# An antibody against a CoA-binding protein

The binder covers a patch made of a helix, an exposed strand and neighbouring loops on a CoA-binding protein from a Spirochaetota bacterium. The target sequence may represent only one domain.

Target: MENLIRDYLIGKTFAVVGASRNPSKFGYQVFRNLLMRGKTVYPINPNIDEIDGIKVYKSIIEIPEVPFGAHFIVPPTVTEKVLEDVIKKGINYVWMQPGSESKRAIELCKNNGINVIYNRCILQIPV

Starting antibody Fv: VH: EVQLQQSGAELVKPGASVKLSCTASGFTQPNAAMHWVKQRPEQGLEWIGRIFPSDGETKYDPKFQGKATITADTSSNTAYLQLSSLTSEDTAVYYCAREELSMYWGQGTTLTVSS VL: DIVLTQSQKFMSTSVGDRVSVTCKASQNVEYAVAWYQQKPGQSPKALIYSTIFRASGVPDRFTGSGSGTDFTLTISNVQSEDLAEYFCQQSYSYPWTFGGGTKLEIK

The two are predicted to dock like this:
């Protein structure tokens, strides 16, 4: 797990599924954390147009490149649905924040050759 | 860090048009909006509008629709503000701004409309 | 349009004091308020975003608070270089709008 986390954090481009405008929500805090790490961040949320001047995309498919990784801060059933788009897009790294994972979501990543991180919070790792 | 370099001061006659430019560098968010803001001494700061350079989508304050046109050229990382049918009310300092963690501002471009 | 009112246009204080600049929105803007500092002859500079977060390089003596319609920028241990005009700005809905500004004088 530690080698996989290191490899993930070396990546430069990320989708953030469940990004939020509300600063008390983990979706906002993870979005800001990746920005503070110097990453290019594509926030995904079907219900908002922008966060802090950064364009929000309705889906991973709409991102104009293939991100290195996808970070999930959504309920497990949403994770499972959005993983179909991760596979179609060709994203090879996934991080499911605590509460976003399920056995089915993890299995889907492994069966499609996607490197998956779960049961770890990026906010606990120094920037 | 984000840096915004604006074009130089302009002195123009009423009724003409002008196109101001703002070139961005040092950003890691290609999907950030470029904003334009007007400042006059007694009227403060007025948001004109913004463009997402990634897809060209714009939003304007209704007060500036028909007056202002915002465009962008992704190959040069440059946003433009075109102002038409200039009057003395258009005399101001115009700023571009781009958000990445916080808002970064250009140095401003002074536009003077005088007969 | 959402109107942001900074009820005090001018404030005067001394080095070492604590001062609070207020901003009232005409409707709920949740946490979508930023604060900017503009020194004479300069461009605006970001101080606070999303009500409470300091922009990079901003000293901890600048703090933001509030939510909904009432917002405050607090400057503790005021320094002579804090001579500036301070603006709030909302990004909750288009068009984005600014407060009228508060000029801080240091004695």
């Amino acid at each position: 797990m530690e080698n996989l986390i290191r490899d993930y954090l070396i990546g430069k481009t990320f989708a953030v599924v469940g990004a939020s405008r509300n600063p008390s929500k983990f979706g906002y805090q993870v979005f800001r954390n990746l920005l503070m790490r110097g990453k290019t961040v594509y926030p995904i949320n079907p219900n908002i147009d922008e966060i802090d001047g950064i364009k929000v995309y309705k889906s991973i498919i709409e991102i104009p490149e293939v991100p290195f990784g996808a970070h999930f801060i959504v309920p497990p059933t949403v994770t499972e649905k959005v993983l179909e788009d991760v596979i179609k897009k060709g994203i090879n790294y996934v991080w499911m924040q605590p509460g976003s994972e399920s056995k089915r979501a993890i299995e889907l990543c492994k069966n499609n050759g996607i490197n998956v991180i779960y049961n770890r919070c990026i906010l606990q790792i120094p920037v | 860090e984000v840096q915004l370099q604006q074009s130089g001061a302009e002195l123009v006659k009423p009724g003409a048009s002008v196109k101001l430019s703002c070139t961005a560098s040092g950003f890691t968010q290609p999907n950030a909006a470029m904003h334009w803001v007007k400042q006059r001494p007694e009227q403060g700061l007025e948001w004109i509008g913004r463009i997402f350079p990634s897809d060209g989508e714009t939003k304007y304050d209704p007060k500036f629709q028909g007056k202002a046109t915002i465009t962008a050229d992704t190959s040069s990382n440059t946003a433009y503000l075109q102002l038409s049918s200039l009057t003395s009310e258009d005399t101001a300092v115009y700023y571009c701004a781009r958000e990445e963690l916080s808002m970064y501002w250009g140095q401003g471009t002074t536009l003077t409309v005088s007969s | 349009d959402i109107v942001l009112t900074q009820s005090q246009k001018f404030m005067s204080t001394s080095v070492g004091d604590r001062v609070s600049v207020t901003c009232k929105a005409s409707q709920n803007v949740e946490y979508a308020v930023a604060w900017y500092q503009q020194k004479p002859g300069q461009s605006p500079k970001a101080l606070i975003y999303s009500t409470i977060f300091r922009a990079s390089g901003v000293p901890d003596r600048f703090t933001g608070s509030g939510s909904g319609t009432d917002f405050t920028l607090t400057i503790s241990n005021v320094q002579s270089e804090d001579l500036a005009e301070y603006f709030c700005q909302q990004s909750y809905s288009y068009p984005w709008t600014f407060g009228g500004g508060t000029k801080l004088e240091i004695k």

Numbering runs sequentially along each chain, and antibody residues are marked heavy or light. Every structure and binding outcome here is a prediction, and none has been measured. Each mutant is built on and compared with the reference, the best design so far.

## The strand edge and the acidic loop

Problem. Heavy Asn31 hydrogen-bonds to the backbones of target Val41 and Lys55 and rests against Tyr57. Light Tyr92 bonds through its backbone to target Arg21. What follows from heavy Asn31 to Asp with light Tyr92 to Phe?

Solution. Predicted binding is far weaker, and no reliable pose emerges. Aspartate lacks the side-chain hydrogen-bond donor that asparagine can offer a backbone carbonyl. That is a plausible cause, though the substitutions are not separated.

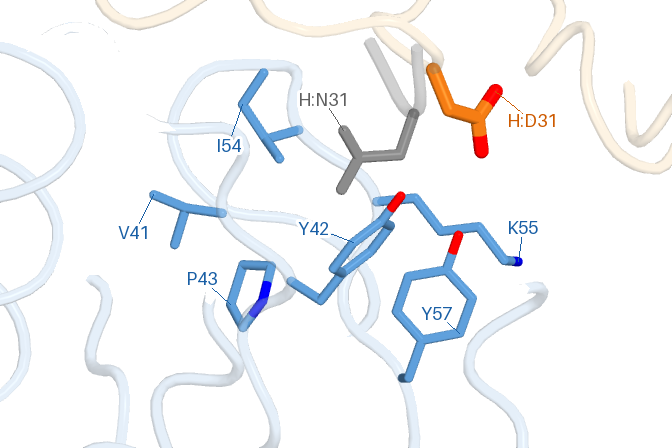
Heavy Asn31 to Asp, overlaid on the earlier pose near target Val41, Lys55 and Tyr57, with the old side chain gray, the new one orange and target residues blue. In every panel, a dashed line is a polar contact in that particular model; the text counts only contacts that most of the models share.

Problem. Heavy Pro30 touches target Thr40, heavy Met34 has no stable contact, and heavy Glu99 lies against target Asp52 and Gly53. How do heavy Pro30 to Thr, Met34 to Thr and Glu99 to Gln fare together?

Solution. The mutant outperforms in silico and becomes the reference. Heavy Thr30 grazes target Tyr42, and heavy Thr34 stays out of contact. Heavy Gln99 keeps the old packing without placing a negative charge beside target Asp52, which probably helps, although the three share the credit. Heavy Leu101 also trades its backbone bond to target Arg32 for one to Asp52.

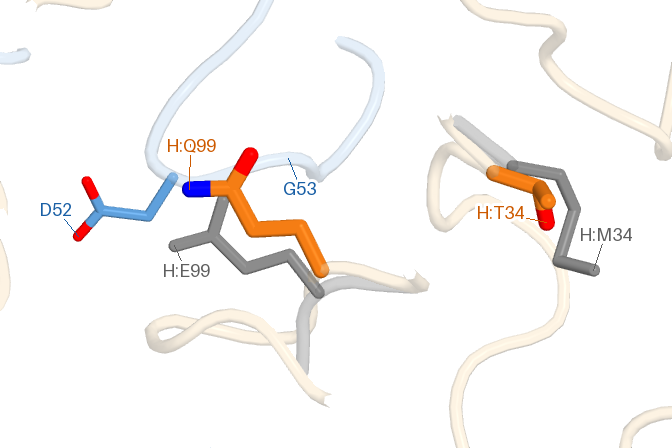
Heavy Glu99 to Gln and Met34 to Thr, with target Asp52 and Gly53.

Problem. Heavy Leu101 nestles against target Arg32, Leu35 and Asp52, sharing a backbone bond with the last. What does heavy Leu101 to Tyr do?

Solution. The modelled interface deteriorates sharply. The tyrosine touches target Leu35 and bonds through its backbone to Arg32, but loses Asp52. Light Tyr92 also loses its bond to target Arg21. The ring seems too bulky for this spot against the helix.

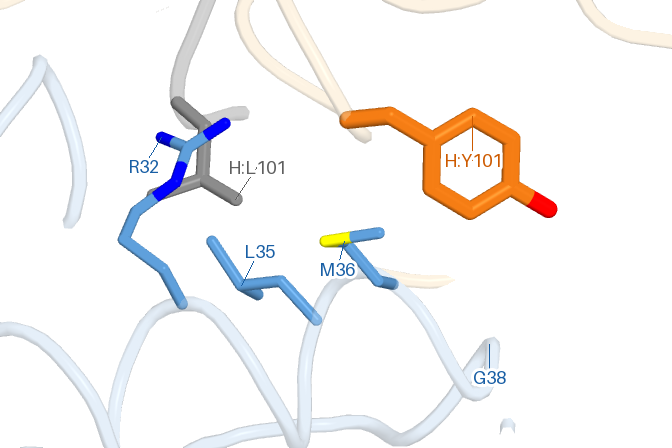
Heavy Leu101 to Tyr near target Arg32, Leu35 and Met36, with the old binder overlaid on the new pose.

Problem. Light Trp96 leans on target Glu50. What is the effect of light Trp96 to Tyr?

Solution. Predicted binding is stronger, and the substitution is carried forward. The tyrosine hydrogen-bonds to target Glu50, and heavy Ala33 gains packing against target Gly53. A hydroxyl that reaches the carboxylate likely suits this position better than packing alone.

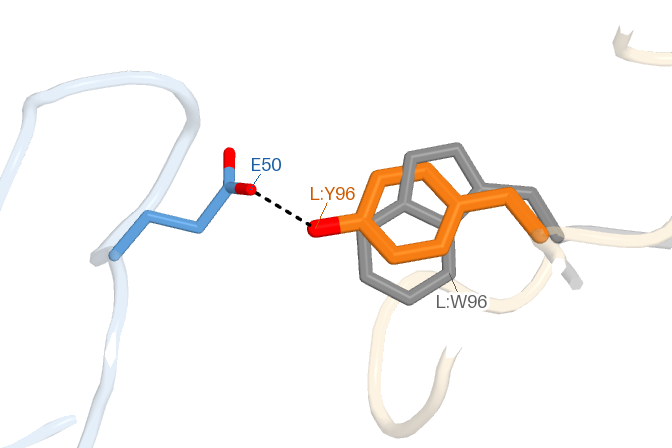
Light Trp96 to Tyr beside target Glu50.

## The light-chain face and nearby heavy residues

Problem. Heavy Arg50 forms a salt bridge with target Glu50, while light Ser50 hydrogen-bonds to target Tyr28 and Asp52. What happens with heavy Arg50 to His and light Ser50 to Tyr?

Solution. The pair is predicted to bind much worse, with no dependable pose. Histidine is shorter than arginine and mostly uncharged, and tyrosine may crowd the space that serine fills. Either could be responsible.

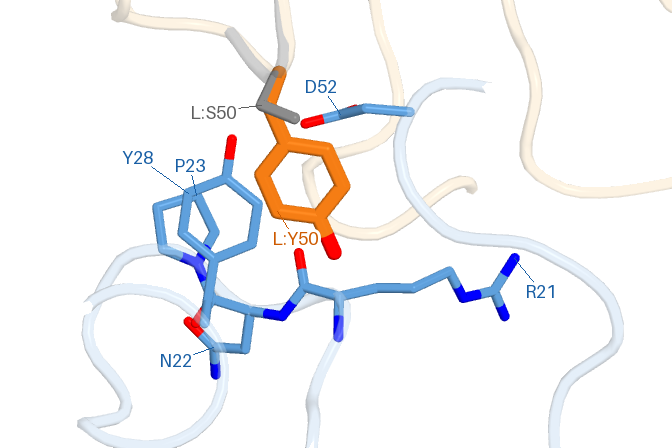
Light Ser50 to Tyr, overlaid on the earlier pose near target Pro23, Tyr28 and Asp52.

Problem. Light Ala55 has no lasting contact with the target. Does light Ala55 to Gly matter?

Solution. Predicted binding is about the same, so the reference stays. Glycine makes no contact either, and the small packing shifts elsewhere apparently balance out.

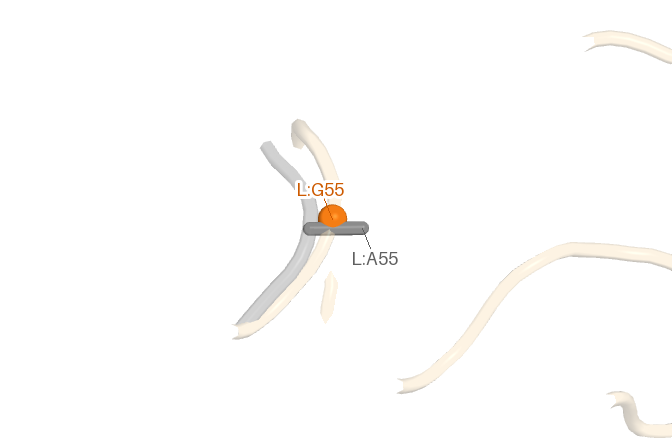
Light Ala55 to Gly, with no target residue near enough to draw.

Problem. Light Tyr92 now both touches target Arg21 and bonds to it through the backbone. How does light Tyr92 to His compare?

Solution. It performs on a par with the reference in silico and is not adopted. Histidine loses the packing but keeps the backbone bond, suggesting that the tyrosine ring adds little.

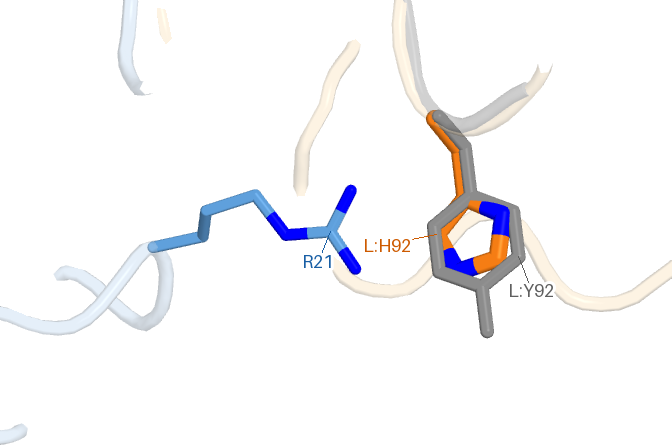
Light Tyr92 to His beside target Arg21.

Problem. Heavy Ser54 only brushes target Tyr57, and light Tyr94 hydrogen-bonds to target Glu50. What comes of heavy Ser54 to Ala with light Tyr94 to Ser?

Solution. The modelled interface improves, making this the new reference. Neither new residue holds a contact, but heavy Phe52 gains packing on target Ile54, and heavy Lys59 gains a salt bridge to target Asp49. Smaller side chains may let the acidic loop settle closer, though neither substitution can be credited alone.

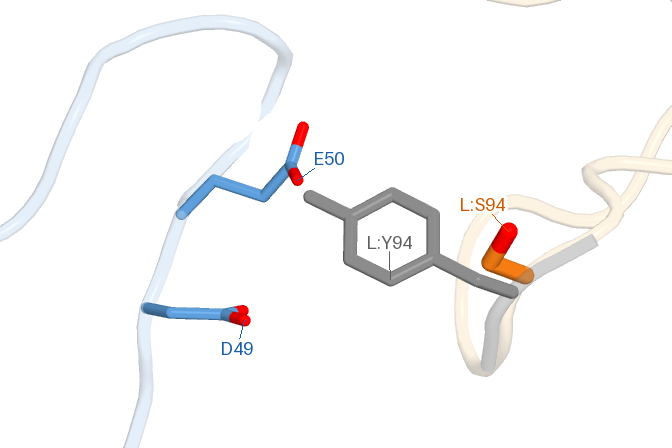
Light Tyr94 to Ser near target Asp49 and Glu50.

Problem. Light Tyr49, a framework residue, hydrogen-bonds to target Arg32. What results from light Tyr49 to Lys?

Solution. This mutant underperforms heavily in silico. The lysine makes a salt bridge with target Asp52 but also sits close to positively charged Arg32. Repulsion and the lost hydrogen bond probably outweigh the new pairing.

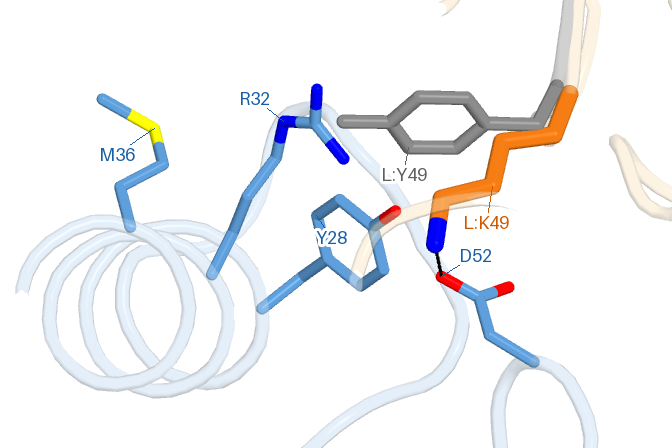
Light Tyr49 to Lys among target Tyr28, Arg32 and Asp52.

Problem. Light Tyr49 bonds to target Arg32, and light Ser50 to target Tyr28 and Asp52. How do light Tyr49 to Asn and Ser50 to Thr fare?

Solution. Predicted binding is weaker. The threonine keeps both of serine's bonds and adds packing on target Pro23 and Tyr28, whereas the asparagine scarcely reaches target Arg32. Losing the tyrosine is therefore the likelier cause.

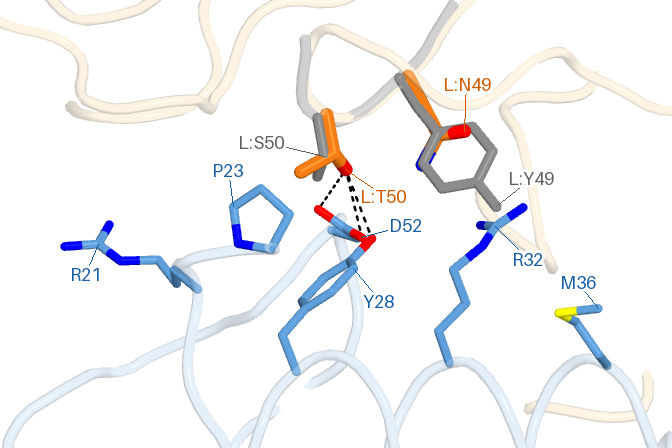
Light Tyr49 to Asn and Ser50 to Thr near target Pro23, Tyr28, Arg32 and Asp52.

## The centre and rim of the patch

Problem. Heavy Gln99 lies against target Asp52 and Gly53. What does heavy Gln99 to Glu, restoring the starting residue, do on its own?

Solution. The mutant is predicted to bind worse. Glutamate still touches target Asp52 but no longer Gly53, and light Phe53 loses contact with target Arg32. Because the two side chains are similar in shape, negative charge beside the aspartate is the probable cost.

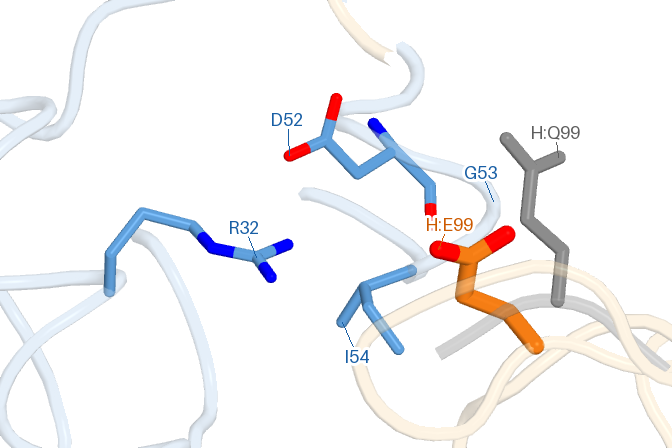
Heavy Gln99 to Glu near target Asp52, Gly53 and Ile54.

Problem. Heavy Thr28 bonds through its backbone to target Thr40. What is the effect of heavy Thr28 to Ala?

Solution. The modelled interface holds level, and the reference is unchanged. Alanine makes the same backbone bond, so the threonine side chain appears dispensable.

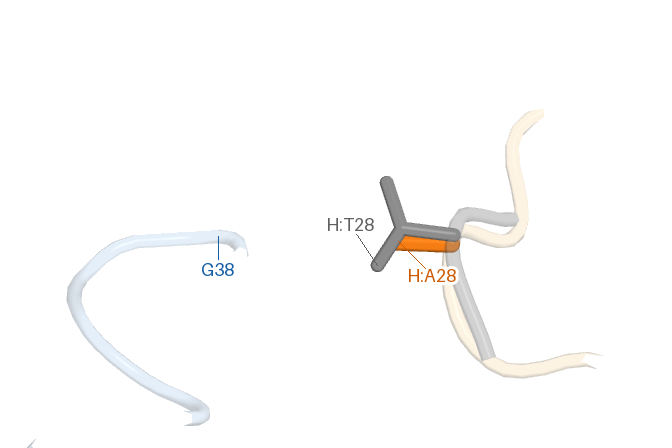
Heavy Thr28 to Ala near target Gly38.

Problem. Light Ser50 bonds to target Tyr28 and Asp52, and light Tyr96 touches and bonds to target Glu50. What follows from light Ser50 to Phe with Tyr96 to Arg?

Solution. The pair underperforms in silico. The arginine forms a salt bridge with target Glu50. The phenylalanine packs against target Arg21, Pro23 and Tyr28 but forfeits both hydrogen bonds, and light Tyr92 loses Arg21. The ring may push that loop away, although the arginine could also contribute.

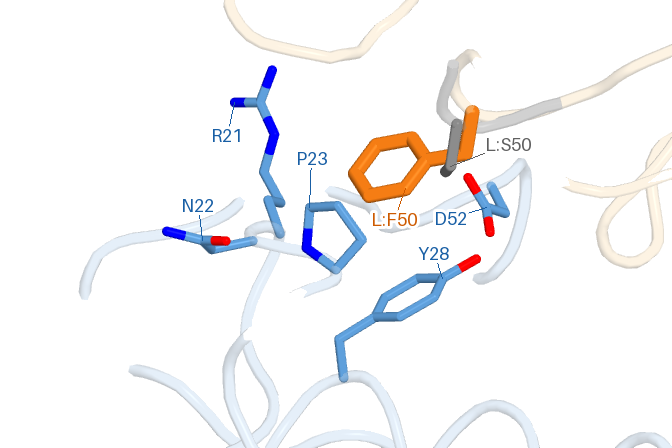
Light Ser50 to Phe among target Arg21, Pro23, Tyr28 and Asp52.

## The heavy-chain loops and their light-chain neighbours

Problem. Heavy Asn31 bonds to target Val41 and Lys55 and touches Tyr42. Heavy Lys59 pairs with target Asp49 and Glu50, and light Tyr92 holds target Arg21. What happens with heavy Asn31 to Leu, heavy Lys59 to Tyr and light Tyr92 to Asp?

Solution. Predicted binding is much weaker, and the model finds no convincing pose. Leucine cannot hydrogen-bond through its side chain, and tyrosine cannot replace lysine's salt bridges. Both losses may matter, but the three substitutions cannot be disentangled.

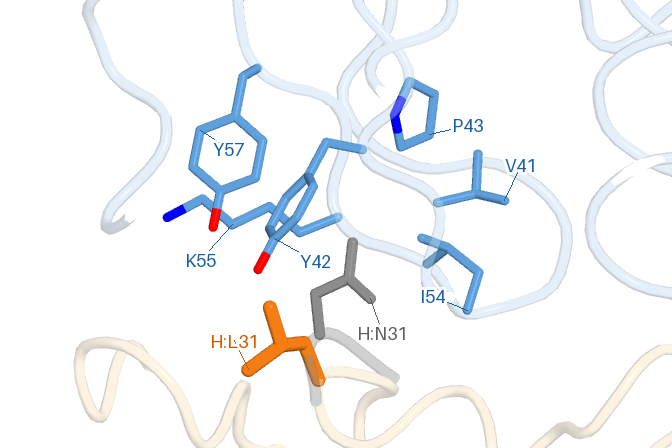
Heavy Asn31 to Leu, overlaid on the earlier pose near target Val41, Tyr42 and Lys55.

Problem. Heavy Gln99 touches target Asp52 and Gly53, while light Phe53 spans target Pro23, Tyr28 and Arg32. How do heavy Gln99 to Phe and light Phe53 to Ile compare?

Solution. The modelled interface deteriorates. Heavy Phe99 contacts target Asp52 and Ile54, while light Ile53 keeps target Tyr28 and Arg32 but misses Pro23. A nonpolar ring may suit the aspartate poorly, or isoleucine may cover too little surface.

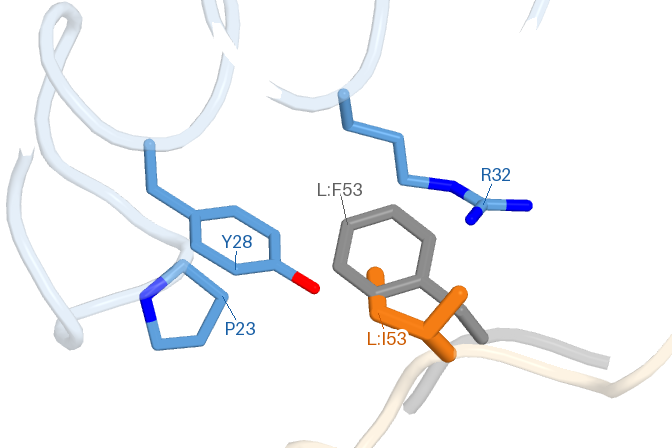
Light Phe53 to Ile near target Pro23, Tyr28 and Arg32.

Problem. Heavy Gln29 touches target Leu35, Thr40 and Ile54 and bonds to the backbones of Lys39 and Val41. Heavy Asp55 pairs with target Lys55, and light Ser50 bonds to target Tyr28 and Asp52. What comes of heavy Gln29 to Ile, heavy Asp55 to Gln and light Ser50 to Thr?

Solution. Predicted binding barely moves, and the reference stands. Heavy Ile29 has no stable contact. Heavy Gln55 touches target Lys55 and bonds to Tyr57, light Thr50 keeps its bonds and adds packing, and heavy Gln99 gains a bond to the backbone of target Gly53. These gains may offset the losses.

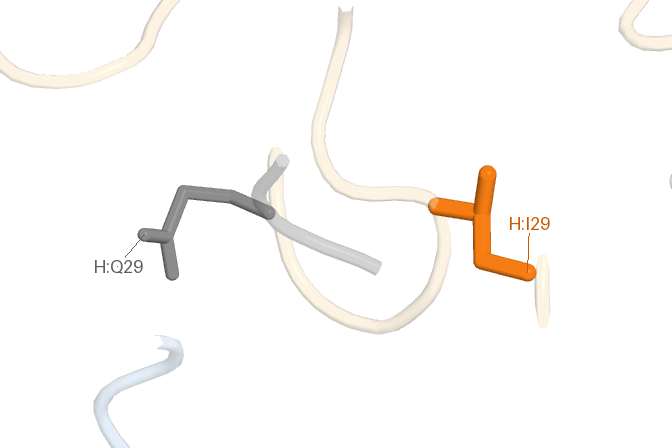
Heavy Gln29 to Ile, with the old binder overlaid on the new pose and no target residue near enough to draw.

Problem. Heavy Asn31 bonds to target Val41 and Lys55, and heavy Arg50 pairs with target Glu50. What results from heavy Asn31 to Ala with Arg50 to Asn?

Solution. This mutant is predicted to bind far worse and has no trustworthy pose. Alanine removes a side-chain hydrogen bond and asparagine removes a positive charge, so either or both could explain the drop.

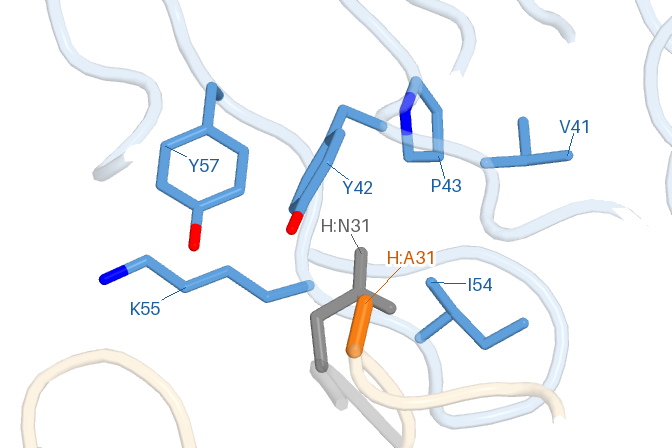
Heavy Asn31 to Ala, overlaid on the earlier pose near target Val41, Tyr42 and Lys55.

## The whole interface

The best design carries heavy Thr30, Thr34, Ala54 and Gln99 with light Ser94 and Tyr96. It is predicted to bind far better than the starting antibody, with a confidently modelled interface.

Final Fv: VH: EVQLQQSGAELVKPGASVKLSCTASGFTQTNAATHWVKQRPEQGLEWIGRIFPADGETKYDPKFQGKATITADTSSNTAYLQLSSLTSEDTAVYYCARQELSMYWGQGTTLTVSS VL: DIVLTQSQKFMSTSVGDRVSVTCKASQNVEYAVAWYQQKPGQSPKALIYSTIFRASGVPDRFTGSGSGTDFTLTISNVQSEDLAEYFCQQSYSSPYTFGGGTKLEIK

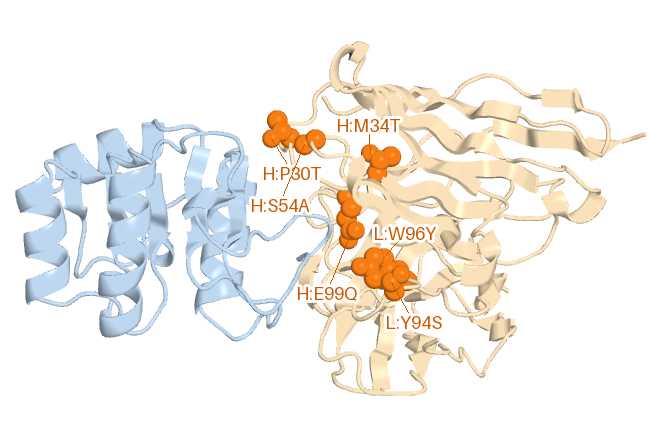
The final complex, with the target pale blue, the binder pale orange and the side chains that differ from the start as orange spheres.

Along the target's strand, the predictions favor keeping heavy Asn31 bonded to target Val41. At the acidic loop, they favor positive heavy Arg50 and Lys59, a hydroxyl from light Tyr96 for target Glu50, and neutral, polar heavy Gln99 beside target Asp52. Every mutant replacing heavy Asn31, Arg50 or Lys59 loses its pose, though always alongside other substitutions.

Against the helix, the predictions favor aliphatic heavy Leu101, light Tyr49 reaching target Arg32, a small hydroxyl side chain at light 50 and probably aromatic light Phe53. Heavy 28 and light 92 bond through their backbones and allow some variation. The features to avoid are negative charge at heavy 99, positive charge at light 49, a tyrosine at heavy 101 and, less certainly, an aromatic ring at light 50.